# Reading a minibinder interface on cytidine deaminase

A methionine, its flexible, oily side chain surrounded by charged neighbours, sits on a helix near the start of cytidine deaminase. Our 63-residue minibinder lays three strands and a loop against this helix and the target's adjacent strands. Every structure and outcome here reflects a computational prediction of the interface, with nothing measured at the bench.

Target sequence: MEDLLLMAREASRRAYAPYSGIRVGAAVLTEKGAFPGANVENASYGLTVCAERVAVFKAIYAGAREIRAVAVYSDDVFPLPCGACLQVISEFGSPETTILVAGRGLSRTFTLRELLPHPFPGEGPDQEAQEEQGDGVDGGREEEG

Starting binder: NLYLSEEEKDRYLAYFKRYAEENGYTYLAFAPIEDEEDGYVYAVGFYKDENGELVSKRVRIEQ

The two are predicted to dock like this:
Amino acid sequence: MEDLLLMAREASRRAYAPYSGIRVGAAVLTEKGAFPGANVENASYGLTVCAERVAVFKAIYAGAREIRAVAVYSDDVFPLPCGACLQVISEFGSPETTILVAGRGLSRTFTLRELLPHPFPGEGPDQEAQEEQGDGVDGGREEEG
Amino acid sequence: NLYLSEEEKDRYLAYFKRYAEENGYTYLAFAPIEDEEDGYVYAVGFYKDENGELVSKRVRIEQ
Repeated sequence: MEDLLLMAREASRRAYAPYSGIRVGAAVLTEKGAFPGANVENASYGLTVCAERVAVFKAIYAGAREIRAVAVYSDDVFPLPCGACLQVISEFGSPETTILVAGRGLSRTFTLRELLPHPFPGEGPDQEAQEEQGDGVDGGREEEG
Repeated sequence: NLYLSEEEKDRYLAYFKRYAEENGYTYLAFAPIEDEEDGYVYAVGFYKDENGELVSKRVRIEQ
């Protein structure tokens, strides 16, 4: 078993999933190391946090800024990441970021582009728009025309 | 889980980058990982191979 996927599998055993019984683990590889996470369910399902997001939030808190690979594992399902988790990964990853998914005896490798080809456009560090909200018309009254 | 000195981190980094060169891999990162089944901590180098697949190399860390 691939080592990042092994970390994700071990993390899945720490999931808090009393409502669905579906335990998912994730591991994100960054320039600062590897960070595991597991899903944390809530009785109000809109407050549930997926394994991938737990892992990303821990990595970011530890100072990481570049996601270089992600593994997601579950004994209970084949845990394809949902769109919300993919969007969160895309904030710090690239279209070439490897996403390894395994569960129920299946294993598949994807790129982030294959799973989320058209993410909401990010404005990472050094993006010019991050300081200029609403400045798309700064050219003055060009048209008024 | 893993407590490497800066000198130890530098040695592992050099080893894993050399391993990438020797095998034609693209180096991604290294990280400490505890294997809960055997109780050991490993320094693990992570790579992409020529086909874009994730591959790794582990070295046990003596404590």

Mutations are always in the binder. Each mutant is compared with the parent sequence, the best design up to that point.

## The strands and the adjoining loop

Problem: Binder Lys48, on the second strand, hydrogen-bonds to the backbone of target Glu96. Is predicted binding lost with p.Lys48Arg?

Solution: No, it's gained, and the mutation joins the parent sequence. Arginine keeps that bond and adds others to the target's Arg68 backbone and Thr98. Its branched tip offers more hydrogen-bond donors, which probably outweighs binder Glu53 letting go of target Thr109.

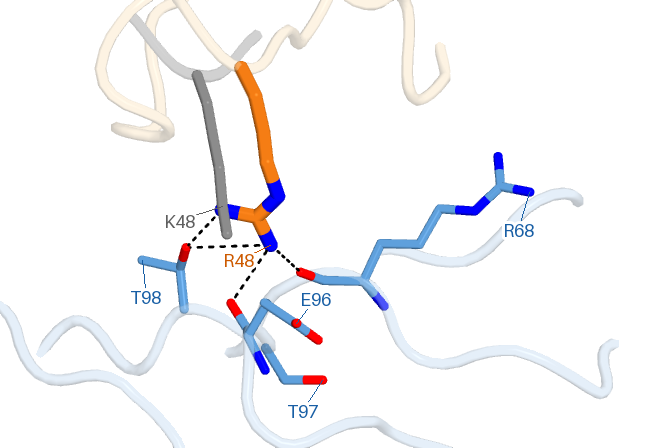
p.Lys48Arg beside target Arg68, Glu96 and Thr98, with the old side chain gray, the new one orange and target residues blue. Each close-up shows one of several predicted models, with close polar atoms joined by dashes; the description keeps to bonds found in a majority of the models.

Problem: Binder Ala29, on the first strand, rests against target Leu29. Should p.Ala29Tyr be considered a gain-of-binding variant?

Solution: No, predicted binding falls sharply. No reliable bound arrangement emerges, suggesting that the ring cannot fit.

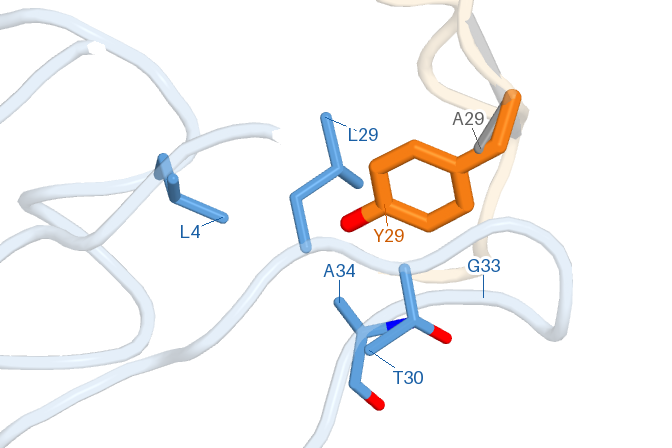
p.Ala29Tyr laid onto the parent's pose, near target Leu29, Gly33 and Ala34.

Problem: Binder Leu28, also on the first strand, touches target Leu29 and Arg68 and forms a backbone hydrogen bond to the latter. Is p.Leu28Val a weaker or stronger predicted partner?

Solution: Weaker, it appears. Valine holds on to target Arg68 but misses Leu29, perhaps for lack of reach.

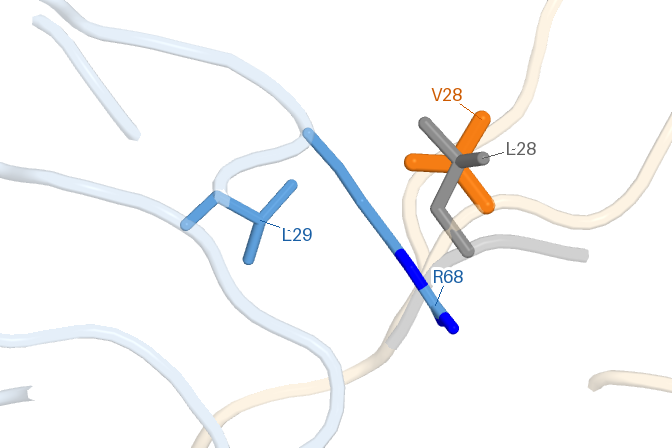
p.Leu28Val with target Leu29 and Arg68.

Problem: Binder Ala31, farther along that strand, contacts target Ala34. Should I expect p.Ala31Ile to leave binding intact, or change it?

Solution: Expect a large change for the worse. The complex cannot be modelled with confidence; added bulk may keep the strands apart.

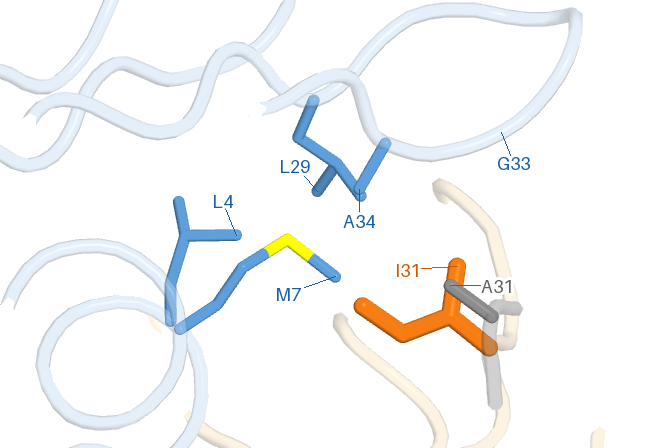
p.Ala31Ile near target Met7, Leu29 and Ala34.

Problem: Binder Glu37, in the loop, forms a salt bridge with target Arg9. How does p.Glu37Pro change predicted affinity?

Solution: It probably lowers it. Proline makes no lasting contact, and it both removes the complementary charge and may constrain the loop.

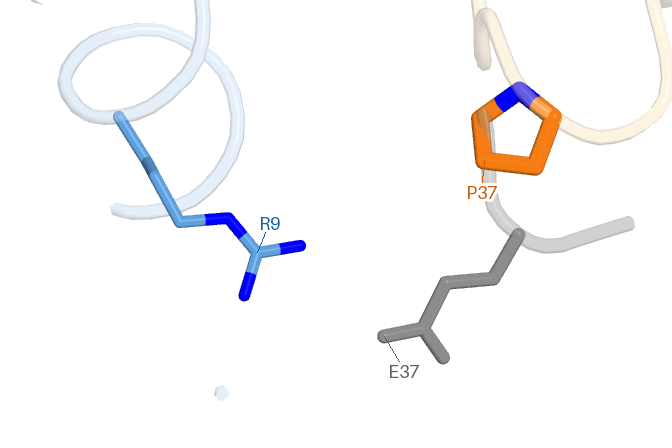
p.Glu37Pro with target Arg9.

Problem: Return to binder Leu28, lying against target Leu29 and Arg68. Could you tell me whether p.Leu28Ile improves predicted affinity?

Solution: No, it drops steeply. Like valine, isoleucine keeps target Arg68 and loses Leu29. Both branch next to the backbone, so shape seems to matter here, though the contacts don't explain why isoleucine fares worse.

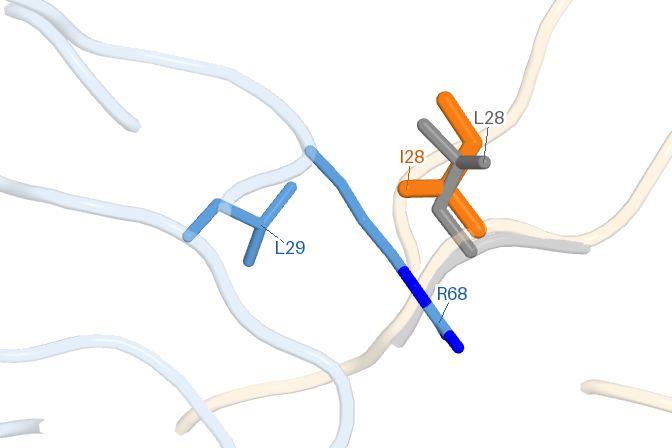
p.Leu28Ile with target Leu29 and Arg68.

## Facing the target's helix

Problem: Binder Asp35, on the first strand, only grazes target Leu6. Is predicted binding lost with p.Asp35Arg?

Solution: Yes, it declines. Arginine forms a salt bridge with target Glu10, but the binder shifts: its Ile33 leaves target Asp3 and Met7, and its Leu28 stops packing against Arg68. The new charge pair apparently cannot repay that loss.

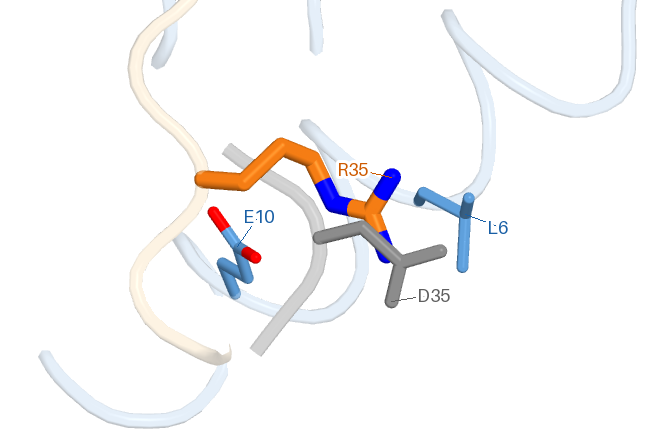
p.Asp35Arg with target Leu6 and Glu10.

Problem: Binder Ile33, on the same strand, touches target Asp3 and Met7. Should p.Ile33Phe be considered a gain-of-binding variant?

Solution: Yes, it gains predicted binding and is carried forward. The ring spans target Leu6, Met7 and Glu10, while binder Val44 and Phe46 also meet Met7, and binder Leu54 reaches Leu4. A fuller hydrophobic cluster around the methionine is the likely reason.

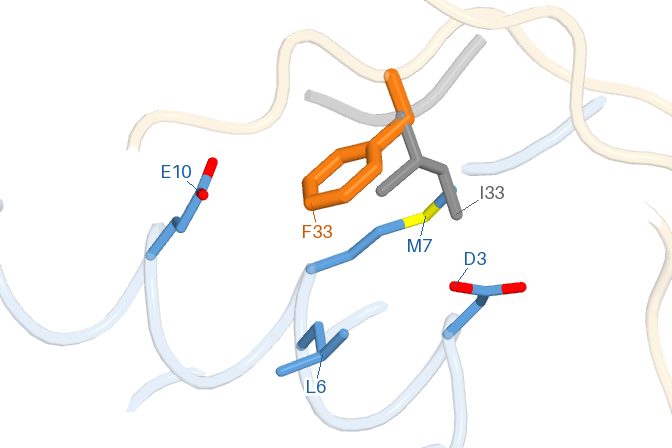
p.Ile33Phe with target Asp3, Leu6, Met7 and Glu10.

## Across the binder's sheet

Problem: Binder Arg48 bonds to target Arg68, Glu96 and Thr98, while third-strand Leu54 nestles against target Leu4 and Ala69. Is p.Arg48Ile/p.Leu54Lys a weaker or stronger predicted partner?

Solution: Much weaker, it appears, with no dependable placement on the target. One mutation removes hydrogen-bond donors and the other puts charge at an oily spot, but their effects cannot be separated.

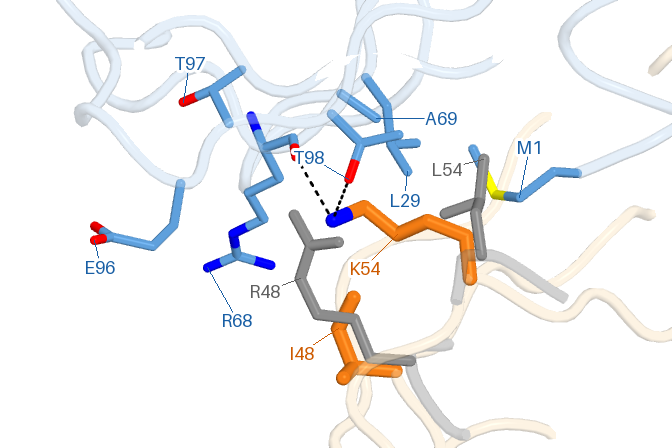
p.Arg48Ile/p.Leu54Lys near target Arg68, Ala69, Glu96 and Thr98.

Problem: Binder Ala31 still contacts target Ala34. Should I expect p.Ala31Tyr to leave binding intact, or change it?

Solution: Expect a change for the worse. Tyrosine touches target Leu4, Met7, Leu29 and Ala34, but binder Val44 and Phe46 lose Met7, and binder Leu54 loses Leu4. The ring seems to displace useful packing.

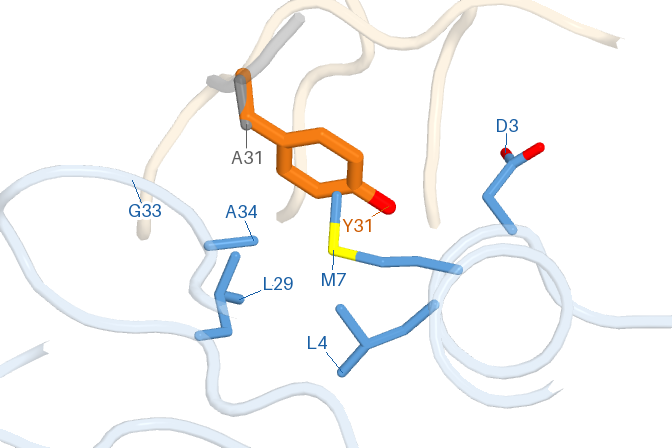
p.Ala31Tyr among target Leu4, Met7, Leu29 and Ala34.

Problem: Binder Arg48 ties together target Thr98 and the backbone of Arg68 and Glu96. How does p.Arg48Thr change predicted affinity?

Solution: It probably lowers it. Threonine merely brushes target Thr98; although polar, it seems too short to replace the hydrogen bonds.

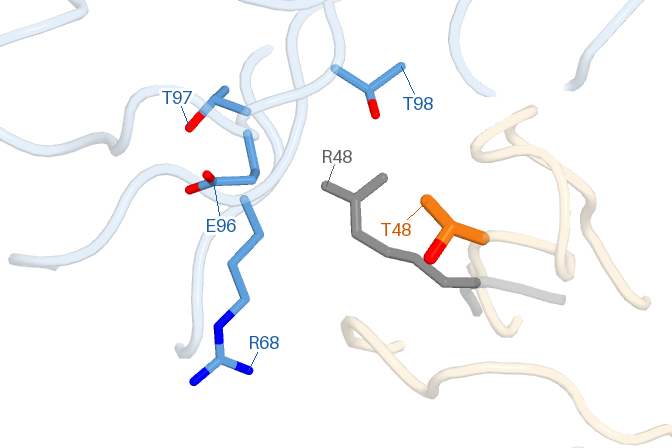
p.Arg48Thr with target Arg68, Glu96 and Thr98.

Problem: Binder Ala29 sits against target Leu29. Would you kindly say whether p.Ala29Ile improves predicted affinity?

Solution: No, it drops. Isoleucine adds contacts with target Glu31 and Lys32, but binder Leu28, Ala31 and Arg48 lose their links to target Leu29, Ala34 and Glu96, respectively. As with tyrosine here, crowding is plausible.

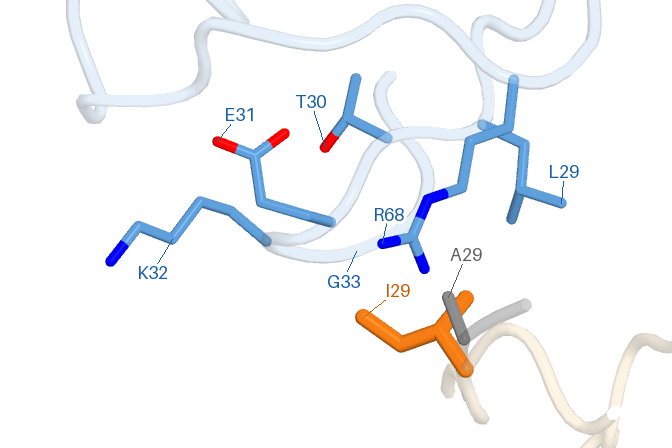
p.Ala29Ile with target Leu29, Glu31 and Lys32.

Problem: Consider again binder Ala31, opposite target Ala34. Is predicted binding lost with p.Ala31Phe?

Solution: Yes, and heavily, although the ring reaches target Met7, Leu29, Gly33 and Ala34. Isoleucine, tyrosine and phenylalanine all suggest limited room, but the contacts leave unexplained why this ring costs more than tyrosine.

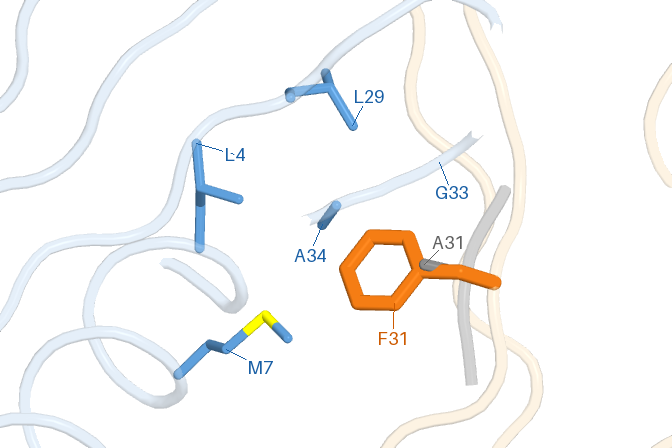
p.Ala31Phe among target Met7, Leu29, Gly33 and Ala34.

Problem: Binder Phe33 covers target Leu6, Met7 and Glu10. Should p.Phe33Asp be considered a gain-of-binding variant?

Solution: No, it loses much of its predicted binding. Aspartate retains only target Met7, and a small acid presumably suits neither the oily surface nor nearby Glu10.

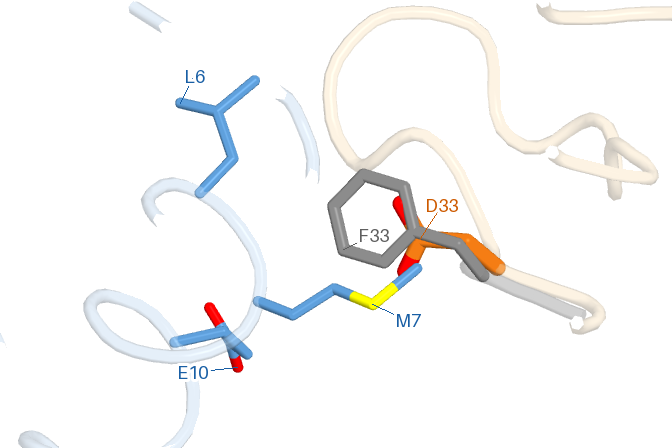
p.Phe33Asp with target Leu6, Met7 and Glu10.

Problem: Binder Arg48 bonds to target Arg68, Glu96 and Thr98, and third-strand Arg58 forms a salt bridge with target Asp3. Is p.Arg48Leu/p.Arg58Pro a weaker or stronger predicted partner?

Solution: Far weaker, it appears. Leucine scarcely reaches target Thr98, and proline hardly meets Asp3. Both polar anchors disappear, and proline may disturb the strand, so neither mutation can take sole blame.

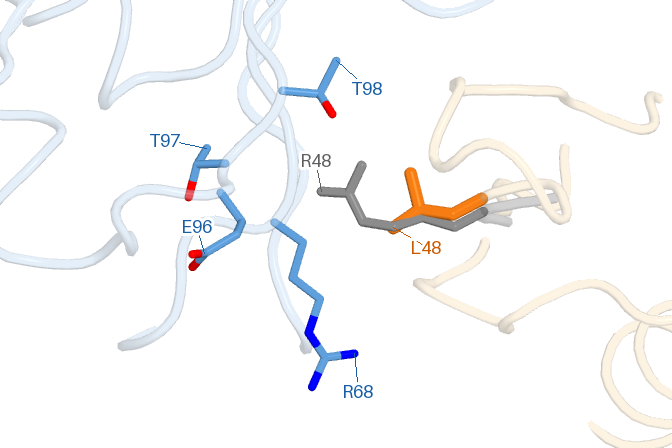
p.Arg48Leu with target Arg68, Glu96 and Thr98.

## The margins of the interface

Problem: Binder Val55, on the third strand, has no persistent target contact. Should I expect p.Val55Leu to leave binding intact, or change it?

Solution: Expect it to stay about the same; the parent sequence is kept. Leucine finds no stable partner either, which probably explains the tolerance, although binder Leu54 slips off target Leu4.

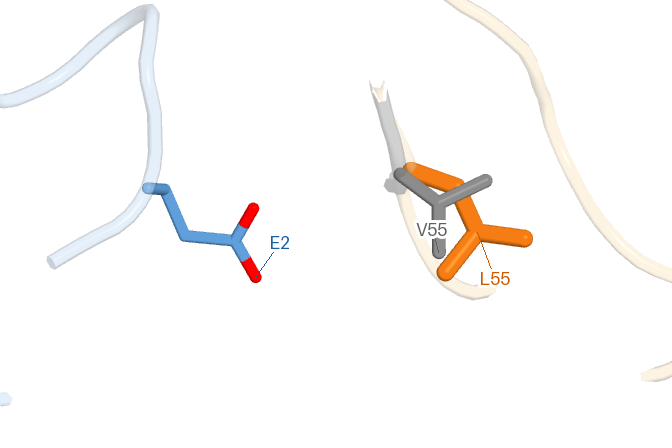
p.Val55Leu near target Glu2.

Problem: Binder Leu28 contacts target Leu29 and Arg68. In the loop, binder Glu36 forms a salt bridge with target Arg13 and, despite their like charges, touches Glu10 with a backbone hydrogen bond. How does p.Leu28Arg/p.Glu36Gln change predicted affinity?

Solution: It probably lowers it greatly. Arginine pairs with target Glu66, but loses Leu29 and brings positive charge close to Arg68. Glutamine still touches target Glu10, without the hydrogen bond or the Arg13 bridge. Either mutation could be responsible.

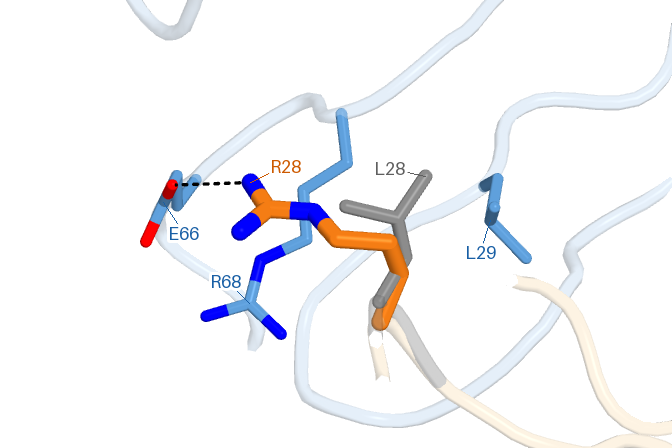
p.Leu28Arg with target Leu29, Glu66 and Arg68.

Problem: Binder Leu2, near the chain's start, makes no regular target contact, and loop residue Glu37 now only skims target Arg9. Might I ask whether p.Leu2Glu/p.Glu37Asp improves predicted affinity?

Solution: Yes, it improves, and both mutations are kept. Binder Asp37 forms a salt bridge with target Arg9, while binder Glu2 has no steady partner. The shorter acid may position its charge better, but neither mutation is tested alone.

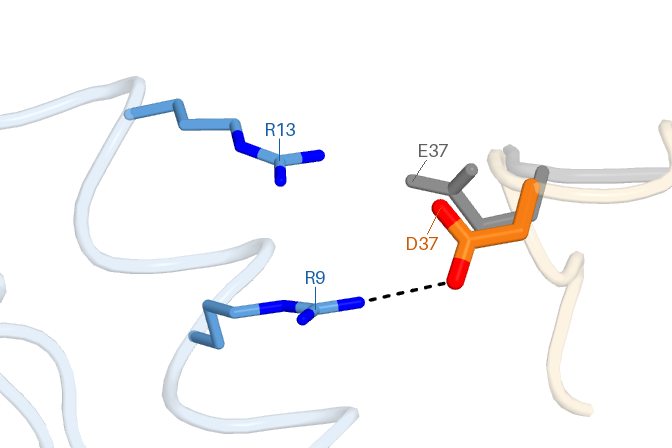
p.Glu37Asp with target Arg9 and Arg13.

## The whole interface

The best design overall carries p.Leu2Glu/p.Ile33Phe/p.Glu37Asp/p.Lys48Arg. Its interface is confidently modelled, and it is predicted to be far better than the starting binder.

Final binder: NEYLSEEEKDRYLAYFKRYAEENGYTYLAFAPFEDEDDGYVYAVGFYRDENGELVSKRVRIEQ

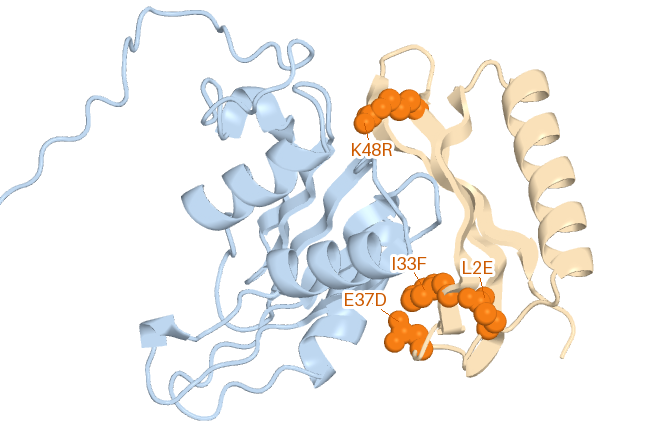
The final complex, with the target pale blue, the binder pale orange and side chains that differ from the start as orange spheres.

The predictions favor a hydrophobic centre around target Met7, with an aromatic ring at binder position 33, supported by binder Val44 and Phe46. Binder Leu54 extends the packing to target Leu4 and Ala69. Against the target's Leu29 and Ala34, they favor leucine at binder position 28 and small side chains at 29 and 31.

Around this centre, the preferred design places a long hydrogen-bond donor, arginine, at binder position 48 to reach target Arg68, Glu96 and Thr98. Binder acids at 36 and 37 meet target Arg13 and Arg9, while binder Ser56 and Arg58 engage target Asp3, though only position 37 among these is mutated alone.

In the binder, the predictions argue against bulk at 29 or 31, branching next to the backbone at 28, an acid at 33, a short side chain at 48 and proline at 37. They also warn against a new salt bridge that pulls the binder away from its existing packing.